Reading the interface of a minibinder against a DUF4286 family protein

The surface the binder covers is a stretch of beta sheet, with adjoining loops and a helical flank, on a DUF4286 family protein from Bacteroidota. The binder is an 86-residue miniprotein. Every structure and binding outcome described here is computed, and none is measured.

Target sequence: MIIYNVTVKLDAMIATEWLEYMQEIHIPDVMNTGCFSSYRISRLIEDTTEDDSPTYIIQYHCPSMEVFEKYEQNFATELREDVIKRYKDRFVSFRTLMEEISNSEN

Starting binder sequence: GEASSSRARVILDLSGVFGPEEEEMVQRSLAKLVDVSSLMEAALEAMKLVHNYMRRRREGGDEVDDEEVFRQLIASLDRLIERKKQ

This is the structural model for those sequences.
């Protein structure tokens, strides 16, 4: 199992709207590509002495690197541009790929 | 070498703020940072610096010199890299 991990730091002012957009529109669009079997979204627990800018982590589960490469080739650019068009210069994100070694649900 | 460098690619999604030349410079700095720290720690720290740059550029108005603010971002990334080497 491949975990496609997306970490996003946001302006505090857009965080509520962004989270609604992610859950109602963007994540469903990503899932509807058929490339991912499930997702999880979490907020990073951070030191409260920093700015009020939250960090969220979205993890998508993908069955193989071959399927992930299909996602990158056919869907990823358009889906990222949808987010950029809506929230230009109000967020920064990074993406990492991880191989799941084990989990407790098997 | 590969054995001593990052085992995963980090791609910073900059929301269209940088032109091609600036993005290349930032990505080059990120590569150096990943070499001297853990992948996740490096990415999280770089995100804070880039987010601050974006806010300064947006909120600075007409009197902000964008080239100078960008140079300050690169200098901040360089200082972070040096701290991690120690």
């Amino acid at each position: 199992m491949i975990i496609y991990n997306v970490t996003v730091k946001l302006d505090a002012m857009i965080a509520t709207e962004w989270l609604e957009y992610m859950q109602e529109i963007h994540i469903p669009d990503v899932m509807n590509t058929g490339c991912f079997s499930s997702y999880r979204i979490s907020r990073l627990i951070e030191d409260t002495t920093e700015d009020d800018s939250p960090t969220y982590i979205i993890q998508y589960h993908c069955p193989s690197m071959e399927v992930f490469e299909k996602y990158e080739q056919n869907f990823a650019t358009e889906l990222r541009e949808d987010v950029i068009k809506r929230y230009k210069d109000r967020f920064v994100s990074f993406r990492t790929l991880m191989e799941e070694i084990s989990n407790s649900e098997n | 070498g590969e054995a001593s460098s990052s085992r995963a690619r980090v791609i910073l999604d900059l929301s269209g703020v940088f032109g091609p030349e600036e993005e290349e410079m930032v990505q080059r700095s990120l590569a150096k940072l990943v070499d001297v720290s853990s992948l996740m720690e490096a990415a999280l720290e770089a995100m804070k610096l880039v987010h601050n740059y974006m806010r300064r550029r947006r909120e600075g108005g007409d009197e902000v010199d964008d080239e100078e603010v960008f140079r300050q971002l690169i200098a901040s990334l360089d200082r972070l890299i040096e701290r991690k080497k120690q």

In the starting model, the binder's short strand, residues 11 to 13, pairs with the target's backbone at Ser93 and Arg95. The binder's second helix lies across target Thr7, Lys9, Val92 and Phe94. Each variant makes its swaps in the binder that is the running best at that point, and is compared with it.

Variant 1. The binder with Leu39Asp and Ala43Asp is a stronger predicted hit than the running best, here the starting design. Both sites are on the second helix. Position 39 makes no lasting contact with either side chain, and position 43 rests on target Phe94 before and after. Neither carboxylate finds a charged partner, so the contacts leave the gain unexplained. Both swaps carry forward.

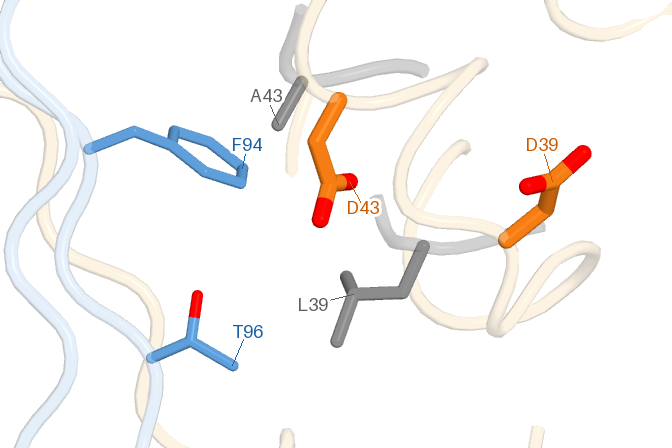
Binder swaps Ala43Asp and Leu39Asp with target Phe94 and Thr96, showing old side chains in gray, new ones in orange and target residues in blue. Each close-up shows one of several predicted models, with close polar atoms joined by dashes; the discussion ignores those that don't recur across predictions.

Variant 2. What His51Lys and Arg58Tyr do, basically, is reduce predicted binding. Binder His51 lies against target Lys9 and hydrogen-bonds to target Asp11, while binder Arg58 forms a salt bridge with that same aspartate. The variant cannot be placed reliably, so its contacts are unknown. Putting a lysine beside target Lys9 and removing the salt bridge are both plausible costs. Neither swap is kept.

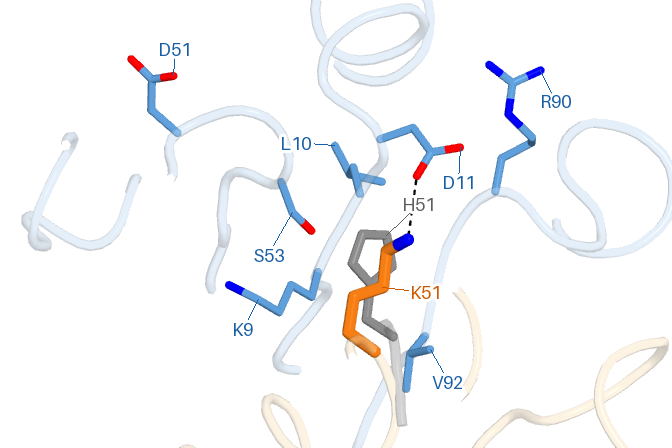
Binder His51Lys with target Lys9, Asp11, Asp51 and Arg90.

Variant 3. With Asp13Gln and His51Trp, the binder may well bind just as before, according to the prediction. Binder Gln13 keeps the strand pairing but trades a salt bridge with target Arg95 for a hydrogen bond. The large ring of binder Trp51 spreads over target Lys9 through Asp11, Ser53 and Arg90 through Val92, and hydrogen-bonds to target Asp51. Binder Met47 and Lys48 lose some contact, so gains and losses may cancel. The running best stands.

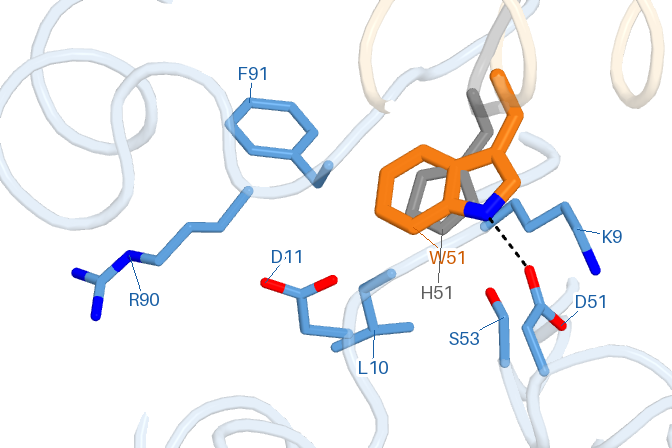
Binder His51Trp with target Lys9, Leu10, Asp11, Asp51, Ser53, Arg90 and Phe91.

Variant 4. Met40Ser with Leu44Ala is probably looser than the running best, as modelled. On the second helix, binder Met40 grazes target Asn5 and Thr7, and binder Leu44 meets the target's own Leu44. The serine loses touch and the alanine hardly reaches. Shortening both side chains likely leaves less nonpolar surface buried, and the pair is dropped.

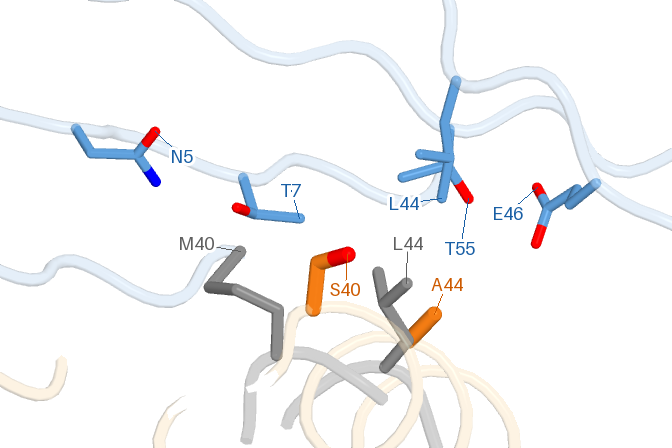
Binder Leu44Ala and Met40Ser with target Asn5, Thr7 and Leu44.

Variant 5. Ile11Val and Leu30Lys, when placed in the running best, shift predicted binding unfavorably. Binder Ile11 pairs with target Arg95 through the backbone, which valine could also do, and binder Leu30, on the first helix, has no regular target contact. The modelled complex is too uncertain to read. A charge at 30 might disturb the binder's own fold, but that is conjecture. Both swaps are discarded.

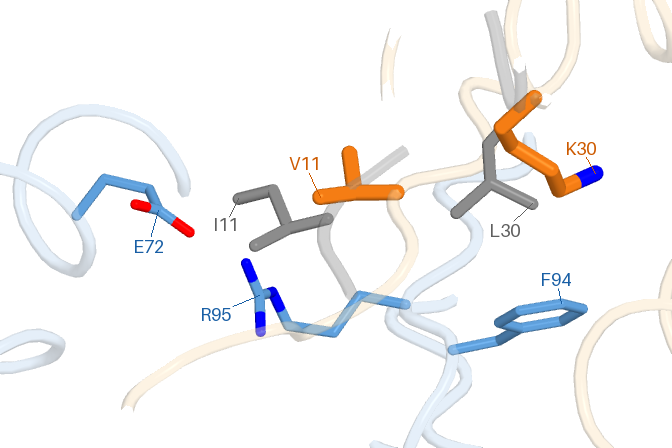
Binder Ile11Val and Leu30Lys with target Glu72, Phe94 and Arg95.

Variant 6. Carrying Ser6Asn and Ser15Trp, the modelled complex appears about as stable as the running best. Both are loop positions. Binder residue 6 gives up only a faint touch on target Leu97 and Met98, and binder Trp15 leans on target Ile84 as the serine does. The extra bulk finds no new partner, and the running best is unchanged.

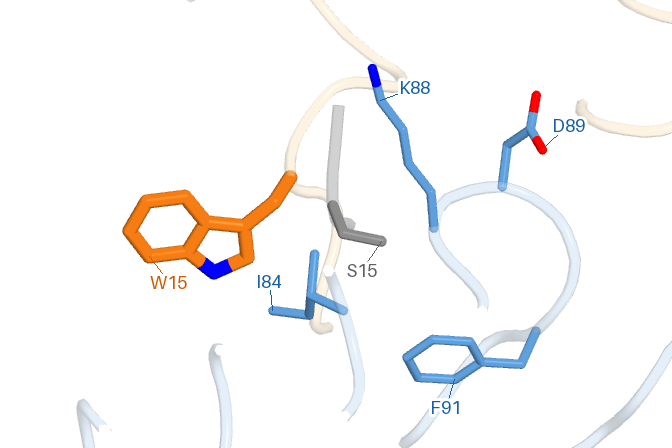
Binder Ser15Trp with target Ile84, Lys88, Asp89 and Phe91.

Variant 7. The binder with Asp43Gly and His51Trp is a far stronger predicted hit than the running best. Binder Trp51 again covers target Lys9 through Asp11, Ser53, Arg90 and Phe91, and its ring NH can supply the hydrogen bond to target Asp51. Binder Gly43 only skims target Phe94. Elsewhere, the backbones of binder Ala8 and Arg9 bond to target Arg95, and binder Val10 reaches target Thr96. Removing the aspartate may let the helix settle, but tryptophan brings no net gain in variant 3, and neither swap is tested alone. Both carry forward.

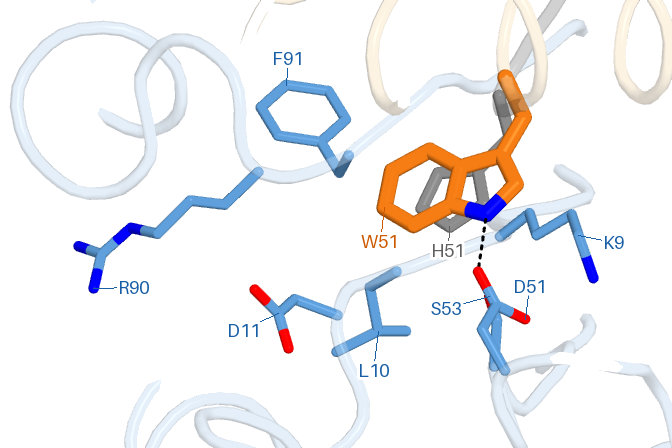
Binder His51Trp with target Lys9, Asp11, Asp51, Ser53, Arg90 and Phe91.

Variant 8. What Ile11Glu and Asp13Gln do is lower predicted binding. The strand stays paired, and binder Glu11 gains a salt bridge with target Arg95. However, neutral Gln13 forfeits the one that binder Asp13 now makes with target Arg80, and binder Ala8 and Arg9 release target Arg95. A new charge pair evidently need not repay losses nearby. The swaps are set aside.

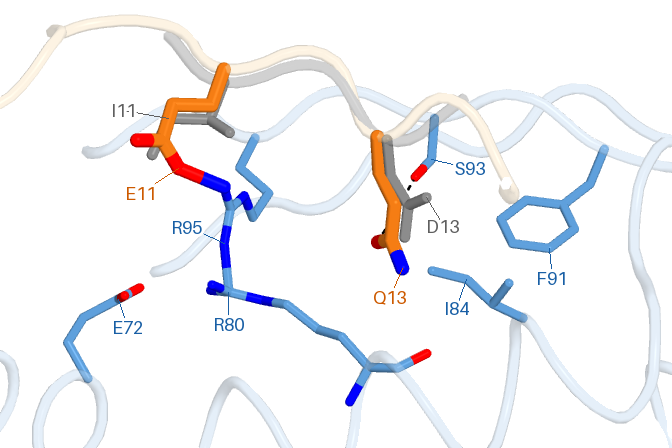
Binder Asp13Gln and Ile11Glu with target Arg80, Ile84, Ser93 and Arg95.

Variant 9. With Gly16Ser and Trp51Phe, the binder is expected to hold the target less avidly. Binder loop residue 16 is marginal to the interface either way. Binder Phe51 keeps much of the tryptophan's footprint and touches target Val92, but loses target Arg90, Phe91 and the hydrogen bond to Asp51. A smaller ring with no donor plausibly fits this polar patch less well. Gly16 and Trp51 stay.

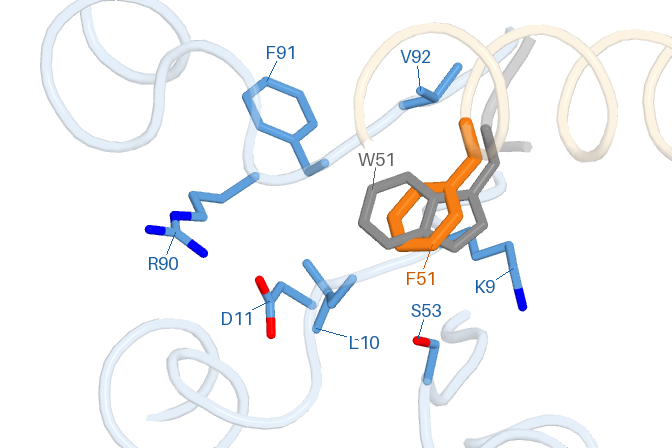
Binder Trp51Phe with target Lys9, Asp11, Arg90, Phe91 and Val92.

Variant 10. Leu12Lys with Ser15Ala is probably much looser than the running best, by prediction. Binder Leu12 sits on target Phe94, a poor setting for a charge, and the lysine only brushes target Arg95. Binder Ser15 now hydrogen-bonds to the backbone of target Asp89 and Phe91, and those bonds vanish with alanine. The whole binder shifts, and its Ile11 unpairs from target Arg95. Neither swap survives.

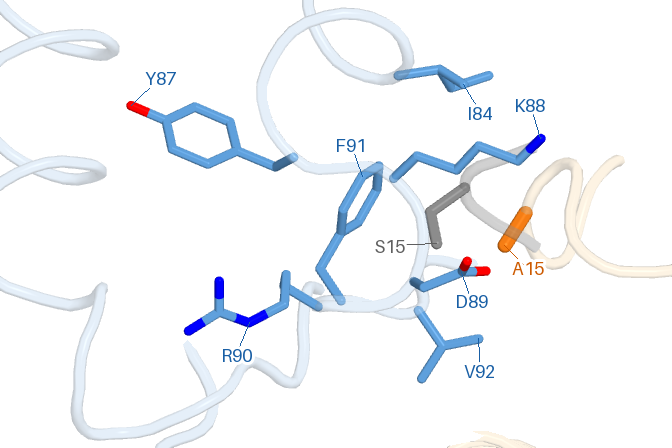
Binder Ser15Ala with target Lys88, Asp89, Phe91 and Val92.

Variant 11. Ser15Gly and Gly43Ala, placed in the running best, shift computed binding very unfavorably. Binder Gly15 has no hydroxyl and retains only light contact with the target around Asp89 and Phe91. Binder Ala43 skims target Phe94 much as glycine does. The lost hydrogen bonds at 15 are the visible damage, though the added methyl at 43 could contribute. The running best remains.

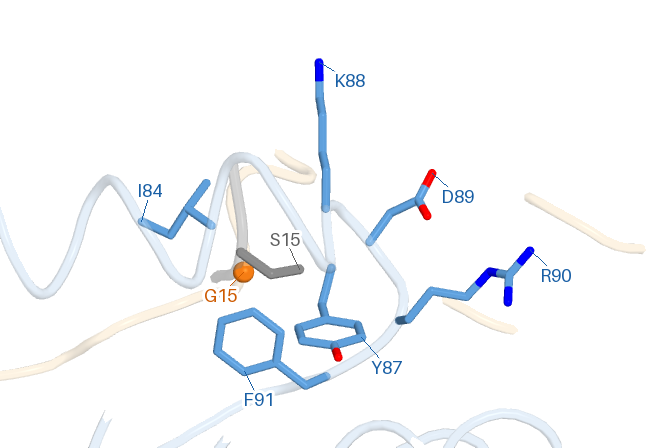
Binder Ser15Gly with target Ile84, Lys88, Asp89 and Phe91.

Variant 12. Carrying Val17Thr and Leu44Ile, the modelled complex appears far less stable than the running best. Binder Thr17, in a loop, turns a packing contact with target Asp89 into a hydrogen bond, and binder Ile44 still meets target Phe94. These local changes hardly explain so large a drop, although binder residues 8 to 10 lose their hold on target Arg95 and Thr96. The pair is dropped.

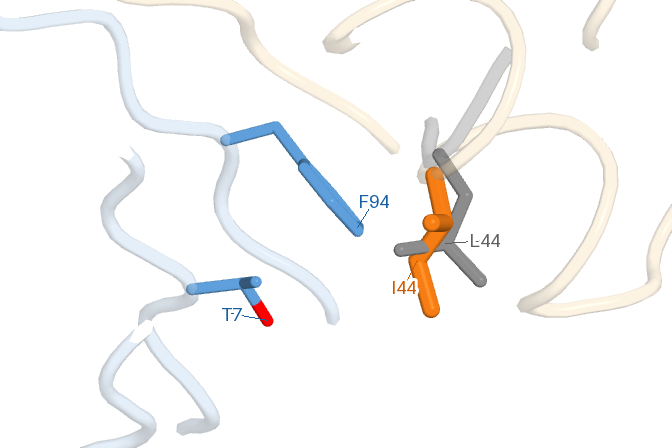
Binder Leu44Ile with target Thr7 and Phe94.

Variant 13. The binder with Arg7His and Ser15Ala is a weaker predicted hit than the running best. Binder loop residue 7 loses a glancing contact with target Glu69. Binder Ala15 still touches target Phe91 but again lacks the serine's hydrogen bonds. The milder fall than in variant 10, which shares Ser15Ala, suggests that Leu12Lys does additional harm there. Nothing carries forward.

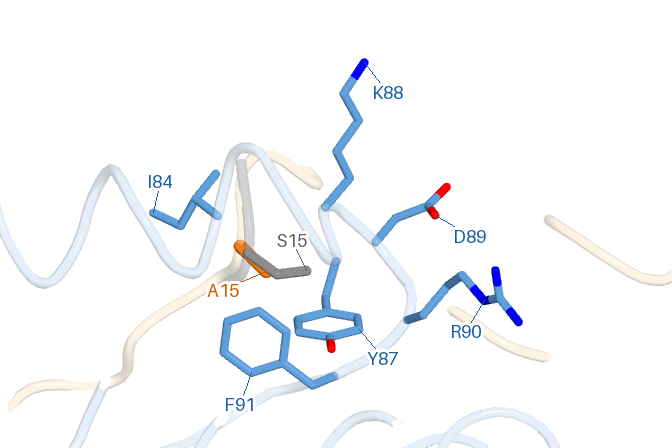
Binder Ser15Ala with target Lys88, Asp89, Arg90 and Phe91.

Variant 14. What Leu44Val and Met54Tyr do is sharply reduce predicted binding. On the second helix, binder Val44 leaves target Phe94 for target Leu44. Binder Tyr54 hydrogen-bonds to target Asp89 but gives up the methionine's contact with target Val92. The new polar bonds seem a poor exchange for nonpolar contact with the sheet. Both swaps are discarded.

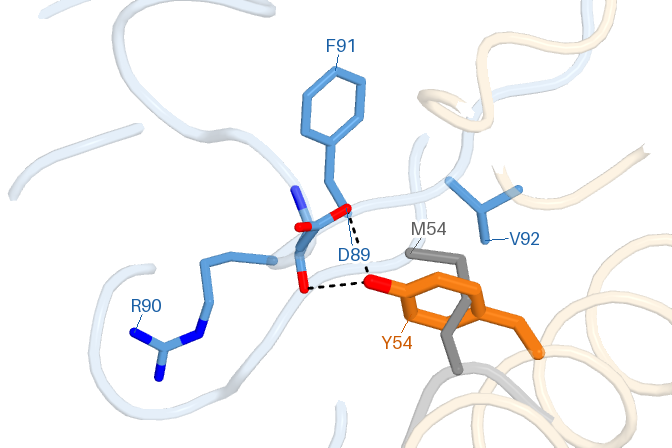
Binder Met54Tyr with target Asp89, Arg90, Phe91 and Val92.

Variant 15. With Ile11Tyr and Met47Val, the binder may well bind less avidly, the prediction suggests. Binder Tyr11 keeps the strand pairing and reaches target Arg80, while binder Asp13 loses its packing there. Binder Val47 stays on target Lys9, Val92 and Phe94 but no longer extends to Thr7, and binder Trp51 loses its bond to target Asp51. Methionine's length and flexibility may suit this spot better. The running best holds.

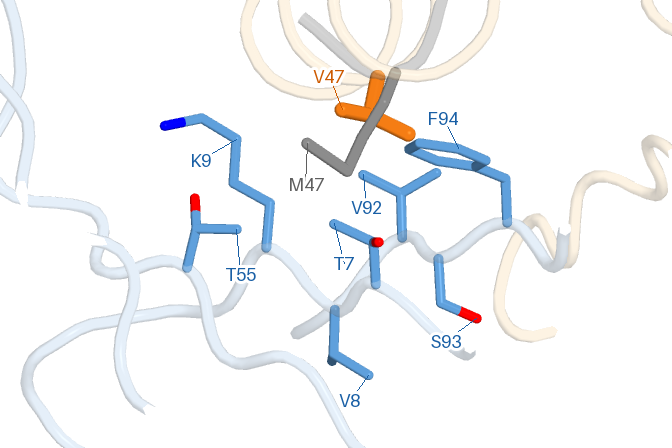
Binder Met47Val with target Thr7, Lys9, Val92, Ser93 and Phe94.

Variant 16. Glu23Ile with Gly43Asn is probably far looser than the running best, as computed. Isoleucine removes the salt bridge from the binder's first helix to target Arg80. Binder Asn43 presses on target Phe94, and binder residues 8 to 10 lose their contacts with target Arg95 and Thr96. Either the missing charge or a polar amide against the ring could be responsible. Neither swap is kept.

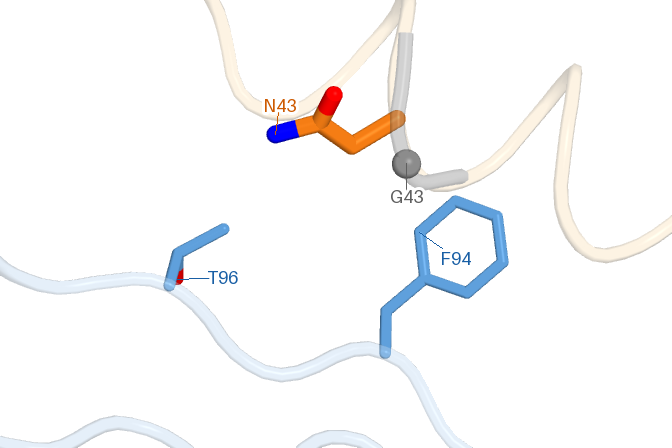
Binder Gly43Asn with target Phe94 and Thr96.

Variant 17. Val10Ala and Ile11Phe, when placed in the running best, shift predicted binding unfavorably. Binder Val10, just before the strand, nestles against target Phe94 and Thr96, which alanine scarcely reaches. Binder Phe11 stays paired and adds contact with target Arg80, yet binder Ala8 and Arg9 release target Arg95. The extra ring apparently does not offset the looser loop, and the swaps are set aside.

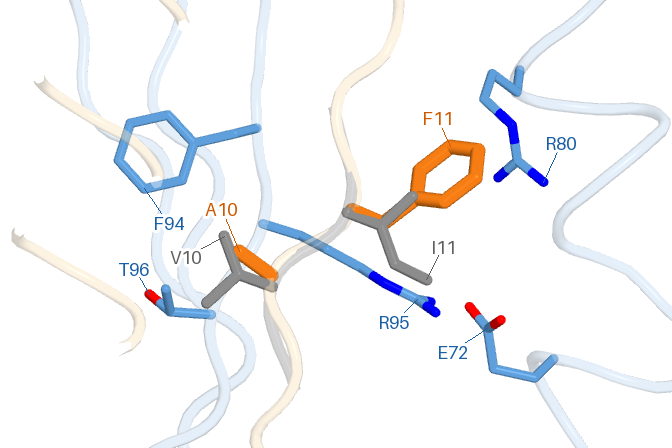
Binder Ile11Phe and Val10Ala with target Arg80, Phe94, Arg95 and Thr96.

Variant 18. Carrying Ala8Ser and Arg58Leu, the modelled complex appears less stable than the running best. Binder Ser8 drifts out of contact, and the backbone bonds from this loop to target Arg95 disappear. Binder Leu58 still touches target Asp89 but cannot replace the arginine's salt bridge or hydrogen bond. Losing polar anchors at both ends of the interface likely explains the result. Neither swap is kept.

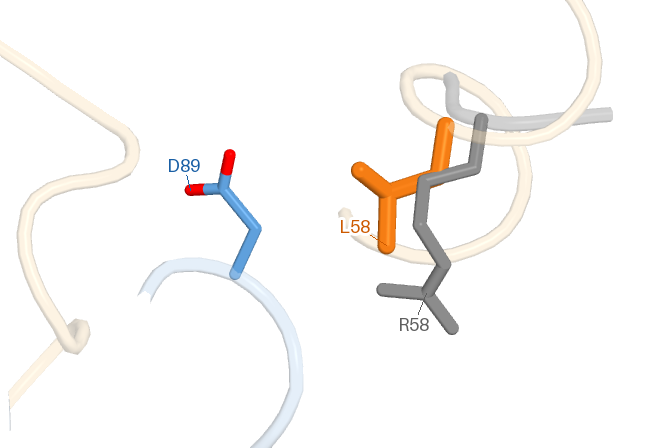
Binder Arg58Leu with target Asp89.

The best design overall is variant 7, predicted to bind far better than the start, with a confidently modelled interface. Its net swaps are Leu39Asp, Ala43Gly and His51Trp.

Final binder sequence: GEASSSRARVILDLSGVFGPEEEEMVQRSLAKLVDVSSDMEAGLEAMKLVWNYMRRRREGGDEVDDEEVFRQLIASLDRLIERKKQ

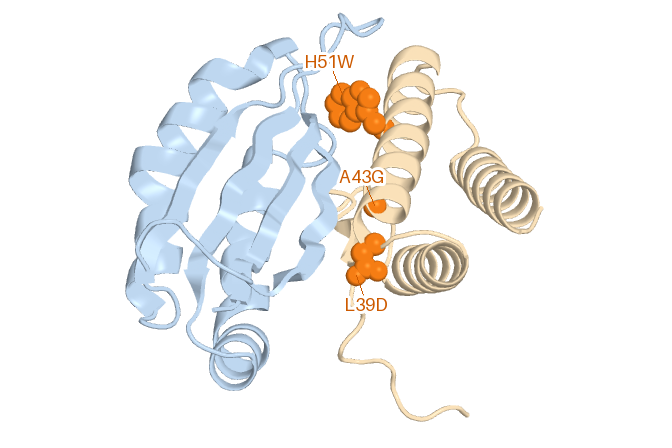
The whole final complex, with the target in pale blue, the binder in pale orange and side chains that differ from the start as orange spheres.

Because every variant pairs its swaps, what this target wants from a binder remains an inference. The predictions favor a strand paired with target Ser93 and Arg95, extended by backbone bonds from binder Ala8 and Arg9, which most weaker variants of the final design lose. They favor nonpolar cover over target Val92 and Phe94, supplied by binder Val10, Leu12, Met40, Leu44, Met47, Val50 and Met54. At binder position 51 they favor a large ring that can donate a hydrogen bond, accompanied by glycine at 43.

Around the rim, the predictions favor matched polar groups: binder Asp13 and Glu23 for target Arg80, binder Arg55 for target Glu50 and Asp51, and binder Arg57 and Arg58 for target Asp89. Binder Ser15 suits the target backbone at Asp89 and Phe91 in the final pose, although an earlier design tolerates tryptophan there. The changes to avoid, on these predictions, are shortening the nonpolar side chains, putting a charge at binder position 12, stripping out the rim's salt bridges, and giving up established packing for a new polar contact.